We start with an 83-residue minibinder that lays two helices and a short tail against its target, 4-hydroxybenzoyl-CoA thioesterase from Alphaproteobacteria. Every structure and outcome we discuss is a computed prediction, untested at the bench.

Here is the target: MFSNSTSVAIQFGDCDPAGIVYYPNYFRMFDNATAALLSAAFGMNKRLWLEHYRIAGIPMVDTRAKFFIPSQFGDVIDIRSDVVELGRSSFSVRHQVLRGSDLAIEAHEKRVWAKHDSSGTIRSTPLPDDVRTRLTG

And here is the starting design: SEEEARRILRLYFEVQGLKDELHEYMARAYAVVNKLREAGLSSEEVEEAYRRIVKRYYEILNILLDIQGILWSRYMALLGFGD

Computed backbone of the complex, before any changes:
Amino acid sequence: MFSNSTSVAIQFGDCDPAGIVYYPNYFRMFDNATAALLSAAFGMNKRLWLEHYRIAGIPMVDTRAKFFIPSQFGDVIDIRSDVVELGRSSFSVRHQVLRGSDLAIEAHEKRVWAKHDSSGTIRSTPLPDDVRTRLTG
Amino acid sequence: SEEEARRILRLYFEVQGLKDELHEYMARAYAVVNKLREAGLSSEEVEEAYRRIVKRYYEILNILLDIQGILWSRYMALLGFGD
Repeated sequence: MFSNSTSVAIQFGDCDPAGIVYYPNYFRMFDNATAALLSAAFGMNKRLWLEHYRIAGIPMVDTRAKFFIPSQFGDVIDIRSDVVELGRSSFSVRHQVLRGSDLAIEAHEKRVWAKHDSSGTIRSTPLPDDVRTRLTG
Repeated sequence: SEEEARRILRLYFEVQGLKDELHEYMARAYAVVNKLREAGLSSEEVEEAYRRIVKRYYEILNILLDIQGILWSRYMALLGFGD
């Protein structure tokens, strides 16, 4: 299955007054990491693959995370993202936040491939065969 | 049902409120420890107590995130998203 890695330098604005990353900012980082994973798999940036595949988006239908080690301003973290499951209209991504060799966070998300129907309502739709092939790796 | 979806979403935001409160308590604990460090009044006992507070904070946060994830998954299923 396809995988990608990104490095993130923790900014002052990512942190609360306590000096550690305010946990919701990790979910923003994971959303960016999923976009980067798909962009690497598809060979184009998010704006372009949204246009190319003519989709409304990839809404989150399931998410969970476990936090083990805090990060703070000045840290550089690595996010490893793996496609771990493909459904009919869905795909699942695992994110692992690494601080050196230590696992700081493990997150799982399930997203659906979604288009606008003729009425403008957002509906899940099967993964295109090309997408399935590229996410398989 | 529409009523079930509304109840699930209400519970989702109640858990969100608990996470926000939990984070506020963690920020206060850190602020106290930091003041002690800056004053030269920290000790191994203070630092160990702080480490235990951080560990407990993450343990509780992880449980609340699991609950919220289950609620969100059910909510999205009621809206018709999925395979």

On the binder's first helix, Gln16 and Lys19 meet target Tyr23, while His23 hydrogen bonds to target Asp16. On the second, Tyr58, Leu61, Asn62 and Leu65 gather around Phe67 on a target strand, and Trp72 and Met76 cover target Val61. The tail rests Phe81 on a hydrophobic patch and brings Asp83 to the target loop around Arg88.

## Mutant 1: N62R+W72G

N62R+W72G is predicted to destabilize the complex severely. Binder Asn62 and Trp72 normally hydrogen bond to the target backbone, at Phe67 and Met60 respectively. With both replaced, no reliable binding mode emerges, and we cannot divide the blame.

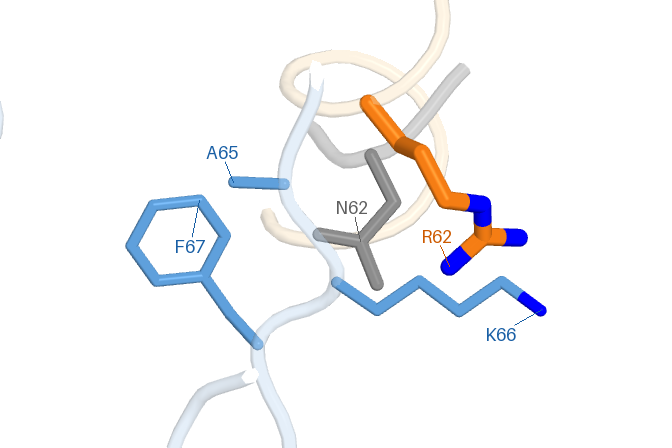
N62R beside target Ala65, Lys66 and Phe67, with the old side chain gray, the new one orange and target residues blue. In every panel, a dashed line is a polar contact in that particular model; only those that persist from model to model count as bonds in the text.

## Mutant 2: L61F

L61F is expected to enhance affinity. Like the leucine, the phenylalanine lies against target Tyr23 and Phe67, and its ring probably fits these aromatic neighbors better. Binder Asp20 also gains hydrogen bonds to target Tyr22 and Tyr23. This becomes the current lead.

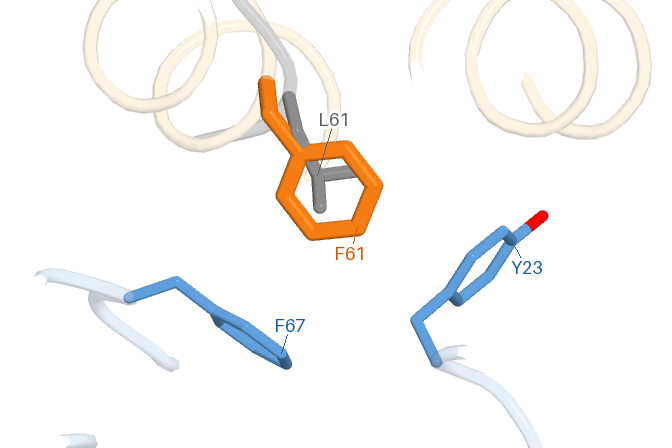
L61F with target Tyr23 and Phe67.

## Mutant 3: K19E+F81T

With K19E+F81T, we expect a weaker binder. The glutamate stays against target Tyr23 and hydrogen bonds to it, while binder Gln16 stops doing so. The threonine gives up the phenylalanine's hold on target Val61, Val112, Ile122 and Arg123. That lost packing is a plausible cause, though the substitutions are not separated.

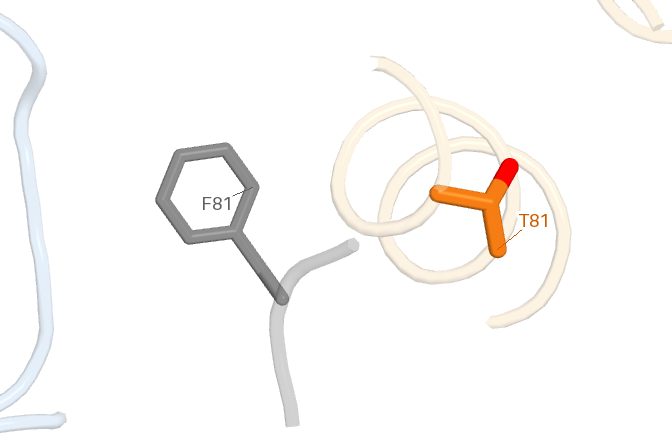
F81T, with the old binder laid onto the new pose and no target residue close enough to draw.

## Mutant 4: Q16E+H23N

Q16E+H23N is expected to reduce affinity sharply. In the current lead, Gln16 hydrogen bonds to target Tyr23, and His23 to target Asp16. The mutant cannot be placed with confidence. Either the added negative charge or the missing ring could be responsible.

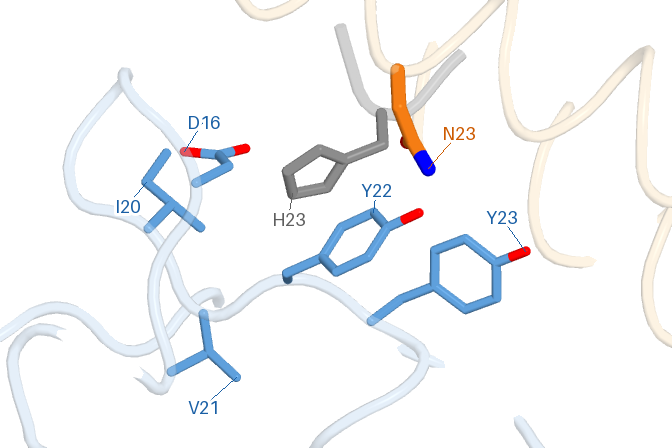
H23N among target Asp16, Ile20, Tyr22 and Tyr23.

## Mutant 5: F61Y+F81I

The pair F61Y+F81I is predicted to destabilize the complex. The tyrosine keeps the same partners, target Tyr23 and Phe67, but the isoleucine holds only target Val61, losing Val112, Ile122 and Arg123. Again a smaller residue seems unable to span that patch, although the new hydroxyl may also cost something.

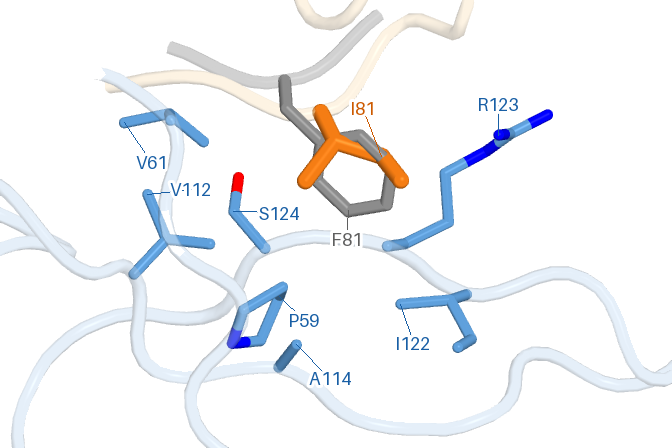
F81I with the target patch that includes Val61, Val112, Ile122 and Arg123.

## Mutant 6: W72N

W72N is expected to be a weaker binder. Tryptophan does two jobs, donating a hydrogen bond to the backbone of target Met60 and covering target Val61. Asparagine makes no lasting contact, presumably because it is too short, and neighboring binder Ser73 loses its hydrogen bonds to the target too.

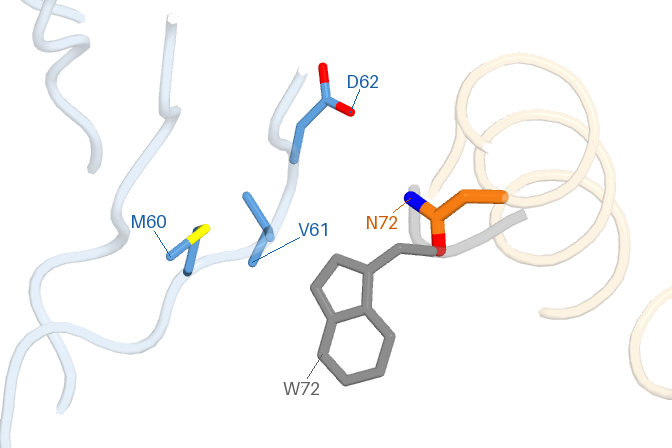
W72N alongside target Met60, Val61 and Asp62.

## Mutant 7: H23V

H23V is predicted to destabilize the complex greatly. Valine still touches target Tyr22 and Tyr23, but its side chain cannot hydrogen bond to target Asp16. Hydrophobic contact alone appears insufficient here.

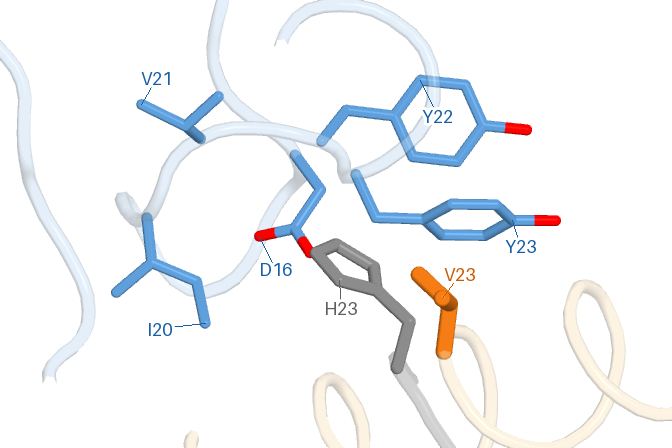
H23V near target Asp16, Tyr22 and Tyr23.

## Mutant 8: A27L

A27L is predicted to stabilize the complex. Alanine only grazes the target loop at Asp16 and Ala18, whereas leucine settles against its Asp16 and Pro17, probably filling space left open beside the first helix. The current lead now carries A27L+L61F.

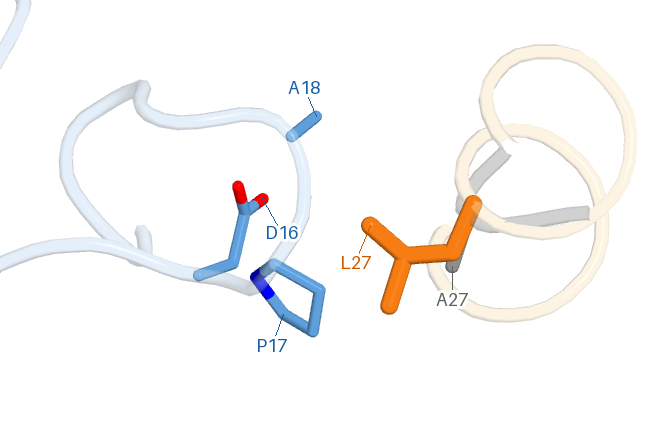
A27L by target Asp16, Pro17 and Ala18, with the old binder laid onto the new pose.

## Mutant 9: H23Q

We expect H23Q to reduce affinity substantially. The histidine bonds to target Asp16 and leans on target Tyr22, while glutamine yields no dependable bound structure. Since glutamine can also donate hydrogen bonds, the ring's shape probably matters along with its polarity.

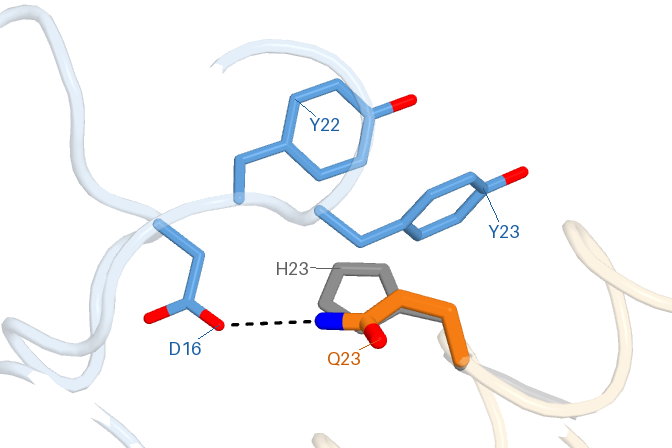
H23Q with target Asp16, Tyr22 and Tyr23.

## Mutant 10: K19V+A49L

K19V+A49L is expected to be a much stronger binder. Valine takes over lysine's contact with target Tyr23, offering a compact, uncharged surface, while binder position 49 has no lasting target contact before or after. Elsewhere, binder Leu27 reaches target Ala18 and binder Val54 meets target Ile20 and Pro70, but other contacts disappear. These shifts do not clearly explain so large a gain, and neither substitution can claim it alone. Both join the current lead.

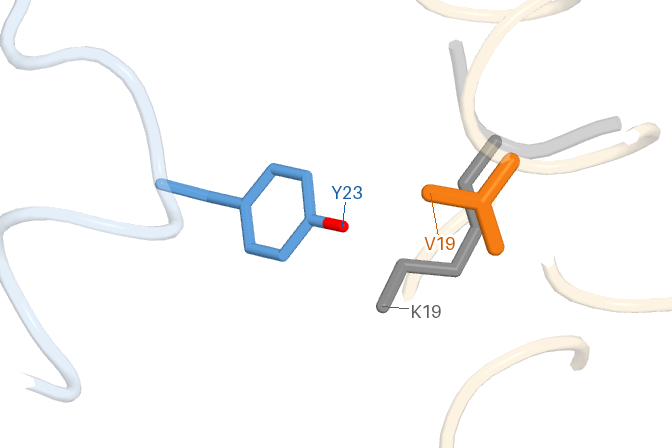
K19V next to target Tyr23.

## Mutant 11: Y58V

Y58V is predicted to destabilize the complex drastically. The tyrosine lies along target Phe67, Phe68, Ile69 and Pro70, and with valine the binder finds no convincing placement. A small branched side chain probably cannot cover that stretch.

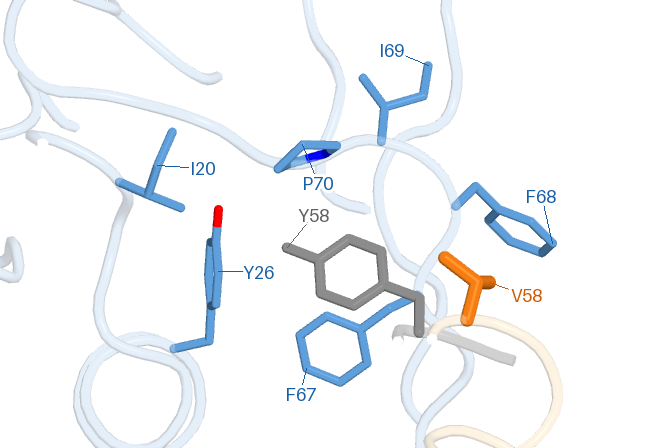
Y58V with target Ile20, Tyr26 and Phe67 through Pro70.

## Mutant 12: F61Y+L65D

F61Y+L65D is expected to reduce affinity. The tyrosine again keeps its aromatic partners. The aspartate trades leucine's packing against target Ala65 and Phe67 for salt bridges to target Arg64 and Lys66, which may not repay the lost hydrophobic contact. Still, F61Y has now appeared in two unfavorable pairs, so it may share the blame.

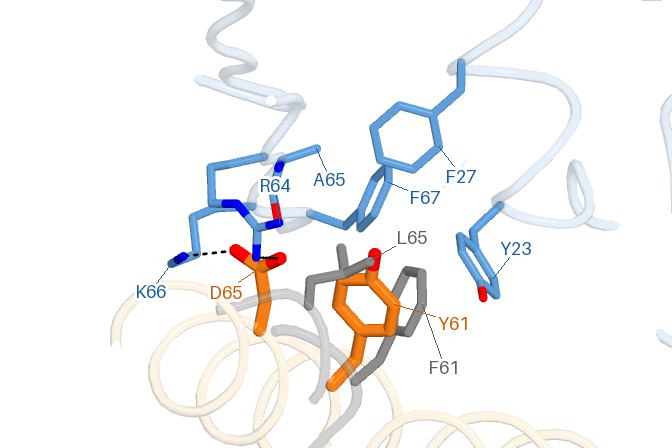
L65D and F61Y among target Tyr23, Phe27 and Arg64 through Phe67.

## Mutant 13: M76L

For M76L, the prediction is a weaker binder. Methionine rests on target Val61, which leucine scarcely reaches, and the tail loses contacts with target Ile122 and Ser124. The longer, more flexible side chain seems to suit this gap.

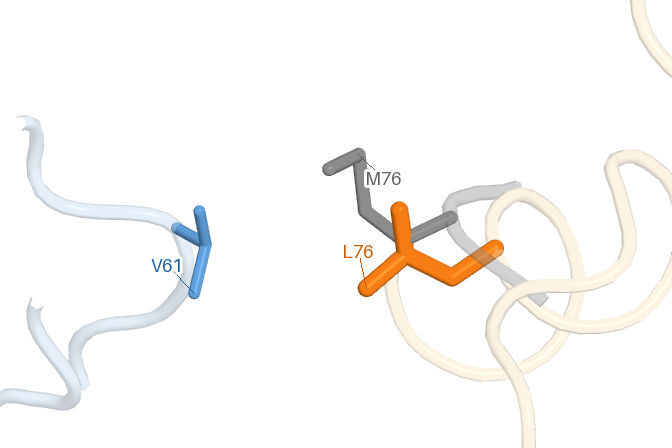
M76L near target Val61, with the old binder laid onto the new pose.

## Mutant 14: Y30L

Y30L is expected to leave affinity essentially unchanged. Tyrosine sits against target Ala18 and leucine only brushes it, suggesting that this contact contributes little. The current lead keeps its tyrosine.

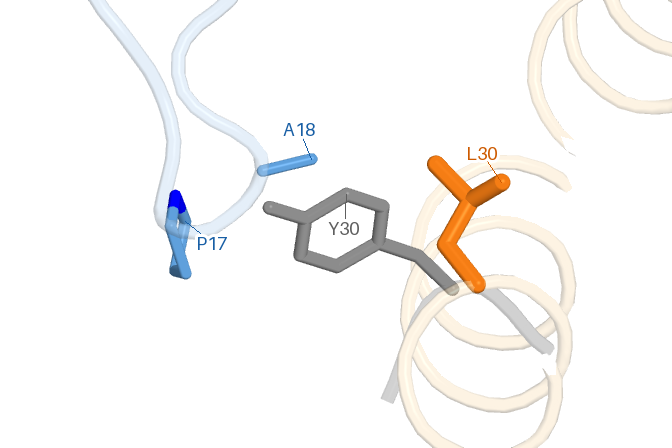
Y30L beside target Pro17 and Ala18.

## Mutant 15: M26F+N62D

M26F+N62D is predicted to destabilize the complex strongly. Binder Met26 only skims the target loop around Ala18, while binder Asn62 touches target Lys66 and bonds to the backbone of target Phe67. The mutant has no trustworthy pose. Phenylalanine might crowd the loop, or aspartate might fail because it lacks the amide's hydrogen bond donor.

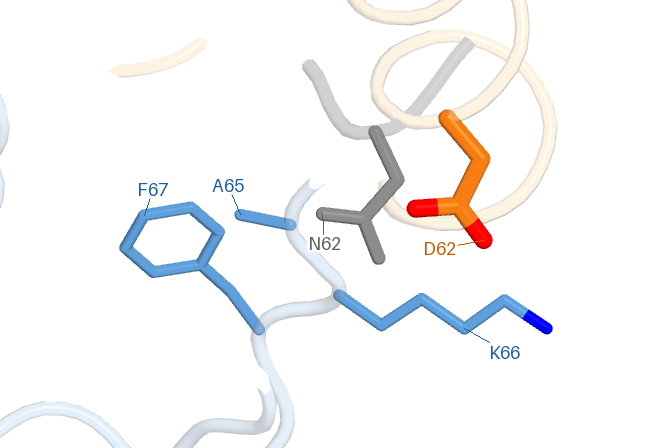
N62D with target Ala65, Lys66 and Phe67.

## Mutant 16: L27P

L27P is expected to be a far weaker binder. Proline keeps contact with target Pro17 but loses Asp16 and Ala18 on the same loop, and the bond from binder His23 to target Asp16 disappears. Proline lacks a backbone NH, so it may distort the helix that positions the histidine one turn away.

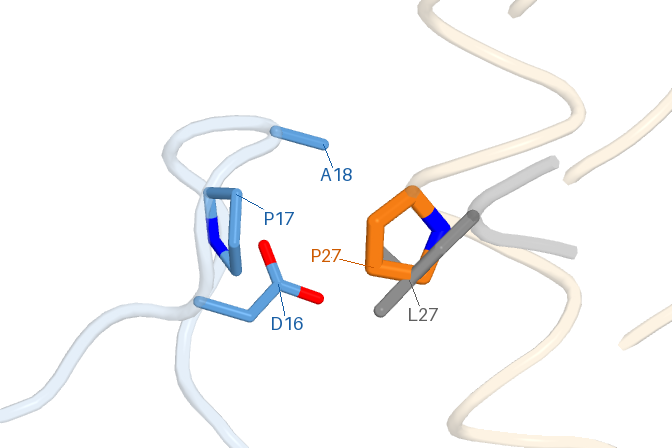
L27P facing target Asp16, Pro17 and Ala18.

## Mutant 17: N62E

N62E is expected to reduce affinity greatly. Where asparagine bonds to the backbone of target Phe67, glutamate gives no credible complex, even with positively charged target Lys66 nearby. This isolates binder position 62 and suggests a need for a short, neutral amide, consistent with the pairs containing arginine and aspartate.

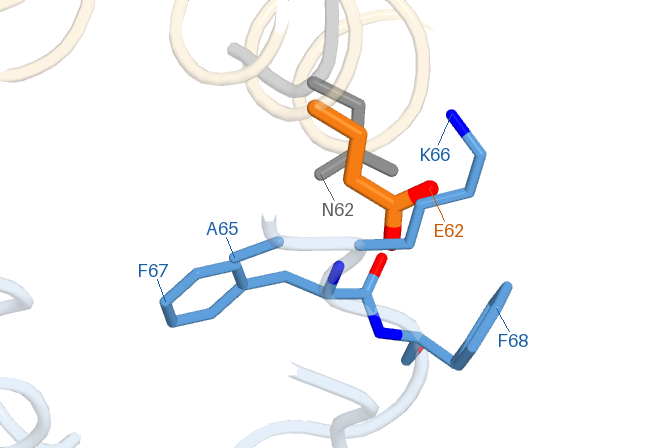
N62E by target Ala65 through Phe68, with the mutant laid onto the earlier design's pose.

## What this target wants

The best design overall carries K19V+A27L+A49L+L61F and is expected to be a much stronger binder than the start, with a confidently predicted interface.

Here is its sequence: SEEEARRILRLYFEVQGLVDELHEYMLRAYAVVNKLREAGLSSEEVEELYRRIVKRYYEIFNILLDIQGILWSRYMALLGFGD

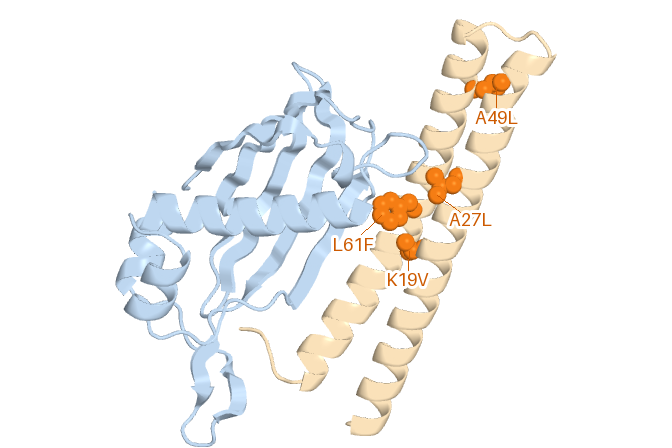
The whole final complex, with the target pale blue, the binder pale orange and side chains that differ from the start as orange spheres.

The predictions favor precisely placed polar groups surrounded by hydrophobic packing. The polar anchors are binder His23, facing target Asp16, and binder Asn62, facing the backbone of target Phe67. Around them, the favored binder has aromatic rings at 58 and 61 against target Phe67, Trp72 and Met76 over target Val61, and leucine at 27 against the loop around target Pro17. Paired substitutions give less direct support for valine at binder position 19, leucine at 49 and 65, and phenylalanine at 81, while position 30 tolerates leucine.

The predictions argue against shrinking the large side chains that carry the interface, putting proline at binder position 27, or counting on a new charge just because an opposite one lies nearby. At the polar anchors, they disfavor even replacements that can still form hydrogen bonds.